Target, PTS sugar transporter subunit IIA from Pediococcus pentosaceus: MKVLEVFNSQRVMLELEAKNKKDVITRMAQVLLEQGVISDKNAYVKSVLERDEHSTTGVGNAIAIPHGKSEVVNEPAIIFAKLHHEVEWNALDNKPVKIVVMLAIPNIAKGKVHLALLSEVAVKLMDDQLVNKLKEAKTEKCVVELLS

Starting antibody Fv: VH: DVQLQESGPSLVKPSQTLSLTCSVTGDSISRGSWSWIRKFPGNRLEYMGYVLGVGLPNYNPSLKSRISITRDTSKNQYYLDLNSVTTEDTATYYCANLEKFYWGQGTLVTVSA VL: DIVLTQSPATLSVTPGNSVSLSCRASQSIHDDLHWYQQKSHESPRLLIKYASERASGIPSRFRGRGRGTRFRLSINSVETEDFGMYFCQQSNSENFTFGGGTKLEIK

In silico complex, binder last:
Amino acid sequence: MKVLEVFNSQRVMLELEAKNKKDVITRMAQVLLEQGVISDKNAYVKSVLERDEHSTTGVGNAIAIPHGKSEVVNEPAIIFAKLHHEVEWNALDNKPVKIVVMLAIPNIAKGKVHLALLSEVAVKLMDDQLVNKLKEAKTEKCVVELLS
Amino acid sequence: DVQLQESGPSLVKPSQTLSLTCSVTGDSISRGSWSWIRKFPGNRLEYMGYVLGVGLPNYNPSLKSRISITRDTSKNQYYLDLNSVTTEDTATYYCANLEKFYWGQGTLVTVSA
Amino acid sequence: DIVLTQSPATLSVTPGNSVSLSCRASQSIHDDLHWYQQKSHESPRLLIKYASERASGIPSRFRGRGRGTRFRLSINSVETEDFGMYFCQQSNSENFTFGGGTKLEIK
Repeated sequence: MKVLEVFNSQRVMLELEAKNKKDVITRMAQVLLEQGVISDKNAYVKSVLERDEHSTTGVGNAIAIPHGKSEVVNEPAIIFAKLHHEVEWNALDNKPVKIVVMLAIPNIAKGKVHLALLSEVAVKLMDDQLVNKLKEAKTEKCVVELLS
Repeated sequence: DVQLQESGPSLVKPSQTLSLTCSVTGDSISRGSWSWIRKFPGNRLEYMGYVLGVGLPNYNPSLKSRISITRDTSKNQYYLDLNSVTTEDTATYYCANLEKFYWGQGTLVTVSA
Repeated sequence: DIVLTQSPATLSVTPGNSVSLSCRASQSIHDDLHWYQQKSHESPRLLIKYASERASGIPSRFRGRGRGTRFRLSINSVETEDFGMYFCQQSNSENFTFGGGTKLEIK
């Protein structure tokens, strides 16, 4: 499954204001709810936070990849946010997060689809040149092109 | 072909940290997920967690307060640290890639005073 | 967590006879179920991946079936090298789990 199959410019938030990790995830989930990707925002947010409690989803270099596989997800999706202010994420490098890429995975998806999509996104986000371009990107279209 | 090899101490004292290394040859750990599994006396297998080649981990919730899985792509190695061990942590520890079905030979770690 | 329940815990068989081992999942895992054989002092050996696909080099007497929550491993005409432990493992969730195992022993 390719990033372009689950990502589009309507899932790009260029200046997200949020108080904390839960607020970031909740605001990103609201967009997915409005698009019909998820049917229950609170249940989805709970699943993402529970995964993050197992081990941090803050990968370092100001990046987090929160994700949740849930029965309330109707289709696989990626949503991108560039935060207005850095947010604490208990990241692996103990530094706050500025870029958040959230994955929503339906329960009916096979496990290899889930892990493959997560791995593809993670590999892209560890490319320092790509991340620098994402930090500087000013349009939703630019973000979609960079992540494709 | 691909080989995974566990290394580390065979004996660890209670309350110490159990530290193991998995050395991978024949494939790069920079992609995919790389796991630790243990087998207890009595033939029960427990999945402990994985680390992605990029460093993102996922841990079995039963171990989350005690476990750390990390990697060093330049050495093509990944690691297990299990804190505050007790005699109940005595097991054979395996490194594995459960997507490609690679398994190491396993290493027995005994936790004893 | 997705719980895998294997039955029976122990299965005694005379070589030449056929057996069937069961693995039940607590929720649907599609075909993300794999079967391993493990003999004493050895690593798990993959037999069947994705419910029904034999791994390379596995004899045709091993056959897997199932989907969703109910899975079976069949061994036609058990041979003496087949005795040992058998485990199922799911990969539907990123928190993988194993079944409790079935011991196949000589009757």

The site centres on a target helix running from G111 to M126, with a largely hydrophobic face that includes L115, L118, A122 and V123. Around it lie R51, H54 and S55, the nonpolar V59 and I65, strand residues H67 and K69, and the N107 to K110 loop. Binder residues carry H: for heavy or L: for light and are numbered sequentially along each chain, while target residues have no prefix. All structures and binding effects here are computed rather than measured, so they may be mistaken.

Trial 1 is H:S30I, in CDR-H1, where the serine makes no steady contact with the target. The mutation is predicted to strengthen binding, and this design becomes the current lead. The isoleucine rests against M126, probably covering greasy surface that a small polar side chain leaves open.

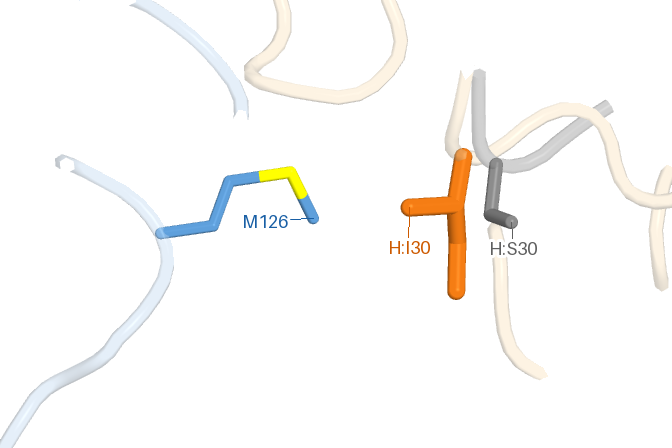
H:S30I beside target M126, with the old side chain in gray, the new one in orange and target residues in blue. The close-ups each come from a single predicted structure, whose polar contacts are dashed; a bond that most other predictions lack is treated as absent in the text.

Trial 2 tries L:N92W in CDR-L3. The asparagine hydrogen-bonds to K69 through both backbone and side chain. Predicted binding weakens sharply, so the asparagine stays. Tryptophan keeps the backbone bond and lies against K69, N107 and I108, but the side-chain bond goes, as does the bond from L:D32 to the G111 backbone. A bulky ring seems to disturb this polar corner.

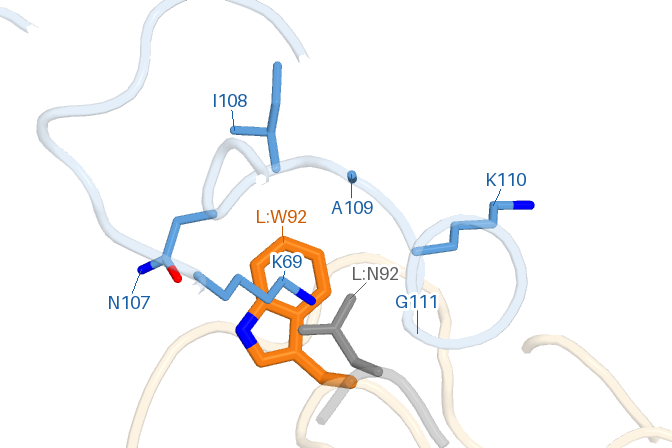
L:N92W with target K69 and the N107 to G111 stretch.

Trial 3 combines H:G32S+H:L52T. The CDR-H1 glycine makes a backbone hydrogen bond to S119, and the CDR-H2 leucine sits against L118. The pair is predicted to weaken binding greatly and is dropped. Both new residues only graze those partners, while H:L56 loses L118 and L:F96 loses L115. A looser hold on the helix is the likely cause, though the blame cannot be divided.

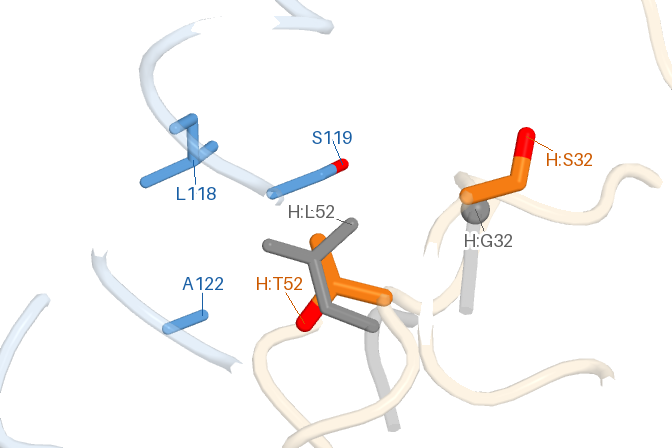
H:L52T and H:G32S near target L118, S119 and A122.

Trial 4 is H:V54I+L:H30Y. The CDR-H2 valine touches V59, A122 and M126, and the CDR-L1 histidine leans on I108 and hydrogen-bonds to its backbone. Modelled binding strengthens, and both mutations join the current lead. Isoleucine keeps the valine's partners and also reaches L125, while tyrosine stays against I108 without the hydrogen bond. Fuller filling of a hydrophobic patch is plausible, but neither mutation is tested alone.

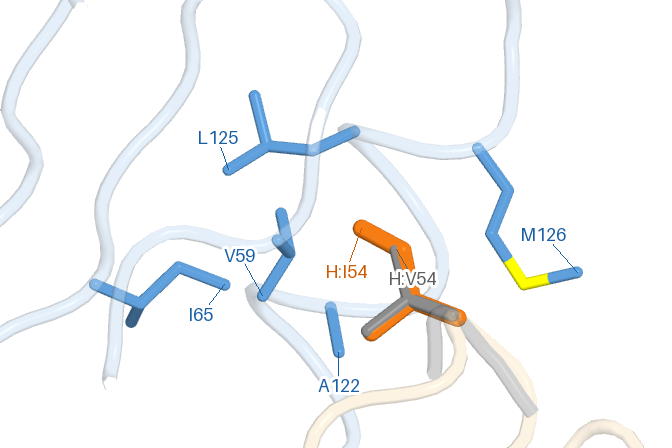
H:V54I among target V59, I65, A122, L125 and M126.

In trial 5, H:G53R replaces a CDR-H2 glycine that just brushes M126. This is predicted to weaken binding severely, and the glycine is kept. Arginine does contact M126, but H:L56 comes away from L118. The loop may need glycine's small size or backbone freedom to sit properly.

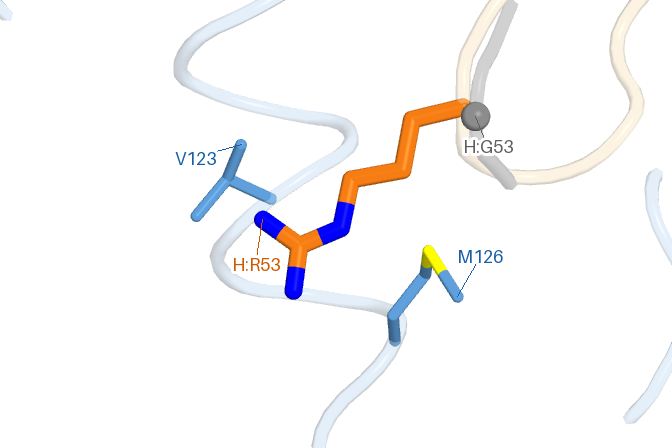
H:G53R next to target V123 and M126.

Trial 6, H:R31G, removes a CDR-H1 arginine that forms a salt bridge with E120 and lies against V123. Predicted binding is essentially unchanged, and the current lead stands. Glycine has only faint contact with S119 and V123, which suggests the salt bridge adds little, perhaps because water competes for both charges.

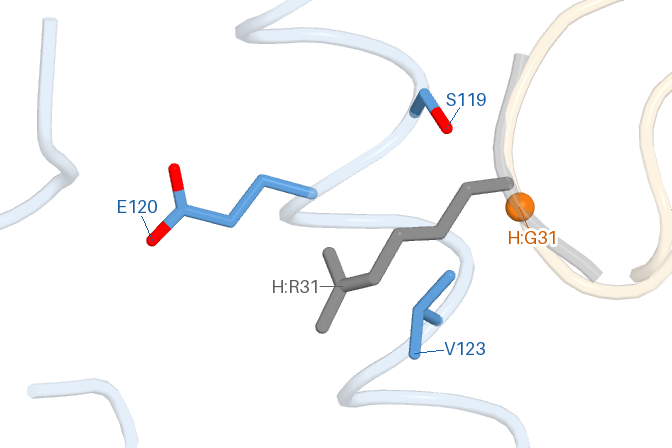
H:R31G with target S119, E120 and V123.

Trial 7 is H:R31Y+H:G32P, changing that same arginine and the glycine bonded to S119. The prediction shows no real change in binding, so neither is adopted. Tyrosine lies against S119 and V123, and proline preserves the backbone bond. Glycine is apparently not the only residue that can serve at H:32.

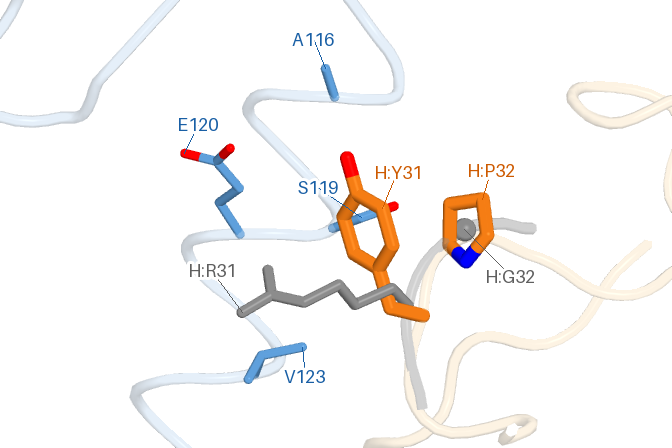
H:R31Y and H:G32P near target A116, S119, E120 and V123.

Trial 8 makes L:E53L+L:E94F. The first glutamate, in CDR-L2, has no steady target contact. The second, in CDR-L3, forms a salt bridge with R51, hydrogen-bonds to H67 and touches H114. Together the mutations are predicted to weaken binding and are set aside. Neither new side chain holds a contact, although L:N92 and L:S93 gain hydrogen bonds. Losing the polar network of L:E94 is the likeliest explanation.

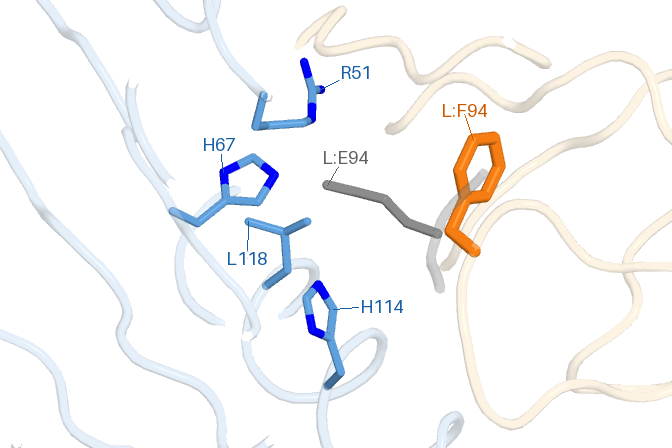
L:E94F with target R51, H67, H114 and L118.

Trial 9 pairs H:N58H+L:D31S. In the current lead, the CDR-H2 asparagine only skims R51 and S55, and the CDR-L1 aspartate makes a salt bridge with K110. Computed binding stays about level, and the pair is not kept. Histidine settles against R51, serine has no lasting contact, and H:L56 shifts from T57 and L118 toward I65 and H67. Either the K110 salt bridge matters little or the other changes offset its loss.

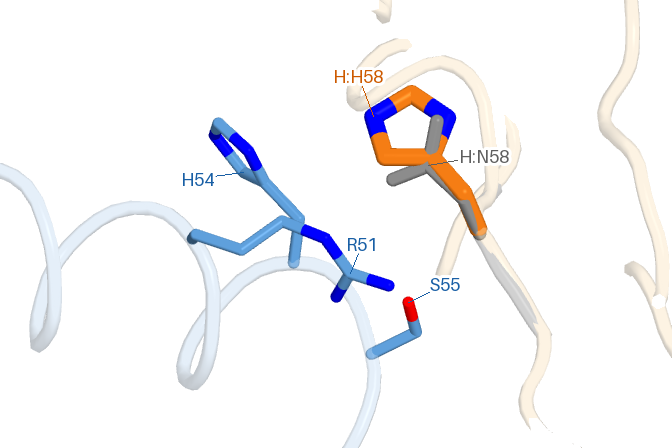
H:N58H near target R51, H54 and S55.

Trial 10 is H:N58Y+L:E94I, replacing that lightly engaged asparagine and the glutamate that binds R51 and H67. Binding is predicted to weaken, leaving the current lead in place. Tyrosine meets R51 and H54, and isoleucine meets H114 and L115, but the salt bridge and the H67 bond are gone. Read with trial 8, this suggests that nonpolar contact does not replace the carboxylate, although both trials carry a second mutation.

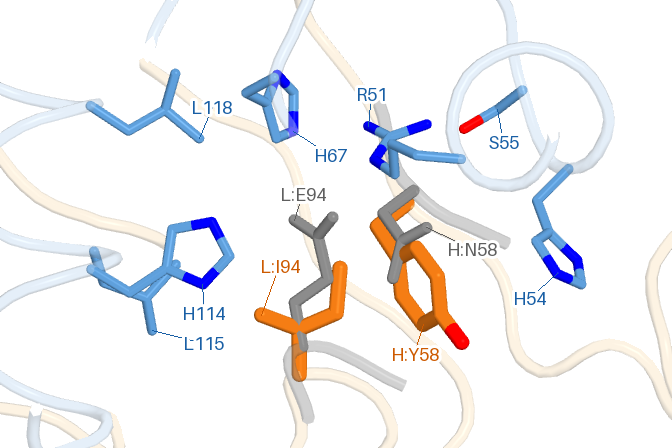
L:E94I and H:N58Y with target R51, H54, S55, H67, H114, L115 and L118.

Trial 11 brings H:S33A+L:D31E+L:S91A. The serines, in CDR-H1 and CDR-L3, lightly touch L115 and G111 respectively, and the aspartate pairs with K110. The set is predicted to strengthen binding, and all three enter the current lead. The alanines make the same faint contacts, and the glutamate only grazes K110, without the salt bridge. The contacts do not explain this gain.

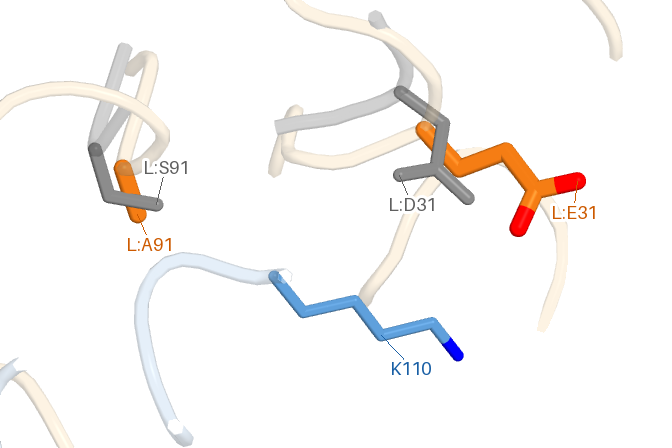
L:D31E and L:S91A with target K110.

Trial 12 tests H:L56V+L:D32V. The CDR-H2 leucine now nestles against V59, I65 and H67, while the CDR-L1 aspartate touches K110 and hydrogen-bonds to the G111 backbone. Predicted binding is far weaker, and both are discarded. The complex cannot be modelled reliably, so there are no new contacts to interpret. Valine has less reach than leucine and lacks aspartate's hydrogen-bonding group, and either loss could matter.

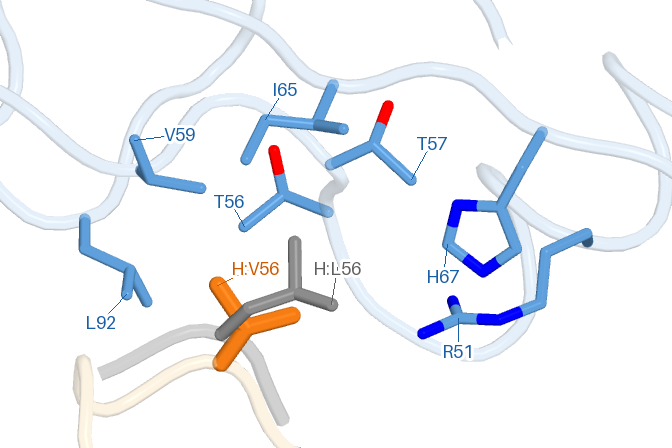
H:L56V with target R51, T56, T57, V59, I65, H67 and L92.

Trial 13 is H:P57A+H:E99Q+L:N92K. The CDR-H2 proline makes backbone hydrogen bonds to R51 and S55, and the CDR-H3 glutamate lies against L115. The asparagine bonds to K69 through its own backbone and to the backbone of N107. Little changes in predicted binding, so the current lead holds. Alanine keeps the backbone bonds and glutamine keeps L115. Lysine retains the K69 bond and reaches the backbones of N107, I108 and A109, perhaps offsetting its like charge near K69. L:E94 trades its H67 bond for one to H114.

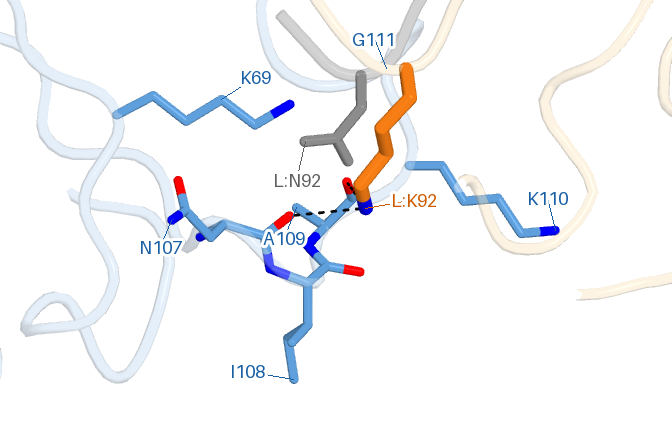
L:N92K with target K69 and the N107 to G111 stretch.

Trial 14 makes H:G32F+H:G53N+L:Y30T. The glycines bond to S119 and brush M126 respectively, and the tyrosine covers N107 and I108. The combination is predicted to weaken binding drastically and is not carried forward. Phenylalanine keeps the S119 bond and asparagine contacts A122 and M126, but threonine hardly reaches its loop and L:N92 loses its N107 bond. The result fits a need for glycine at H:53, though any of the three could contribute.

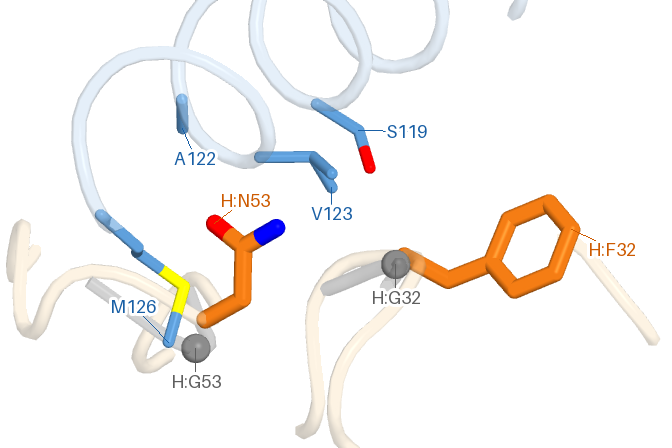
H:G53N and H:G32F near target S119, A122, V123 and M126.

The best design overall comes from trial 11 and carries H:S30I+H:S33A+H:V54I+L:H30Y+L:D31E+L:S91A. It has a confidently modelled interface and is predicted to bind far more strongly than the start.

Final sequence: VH: DVQLQESGPSLVKPSQTLSLTCSVTGDSIIRGAWSWIRKFPGNRLEYMGYVLGIGLPNYNPSLKSRISITRDTSKNQYYLDLNSVTTEDTATYYCANLEKFYWGQGTLVTVSA VL: DIVLTQSPATLSVTPGNSVSLSCRASQSIYEDLHWYQQKSHESPRLLIKYASERASGIPSRFRGRGRGTRFRLSINSVETEDFGMYFCQQANSENFTFGGGTKLEIK

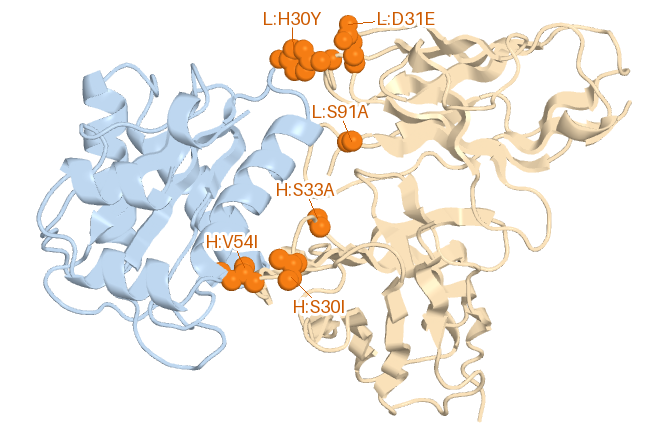
The whole final complex, with the target in pale blue, the binder in pale orange and side chains that differ from the start as orange spheres.

For this target, the predictions favor nonpolar cover along the helix. That means isoleucine at H:30 against V123 and M126, the only gain traced to a single mutation. On evidence from combined mutations, it also means isoleucine at H:54 and leucines at H:52 and H:56. H:Y50 and L:F96 lie against L115 but are never varied.

On the light chain, the predictions favor glutamate at L:94 facing R51, and a hydrogen-bonding side chain at L:92 beside K69 and N107. The best design also has aspartate at L:32 for the G111 backbone and tyrosine at L:30 over I108. Backbone bonds from H:32 to S119 and from H:57 to R51 and S55 survive some substitutions, and the salt bridges to E120 and K110 look dispensable.

The changes to avoid are replacing the glycine at H:53, putting tryptophan at L:92, making L:94 hydrophobic and, less certainly, shortening the CDR-H2 leucines.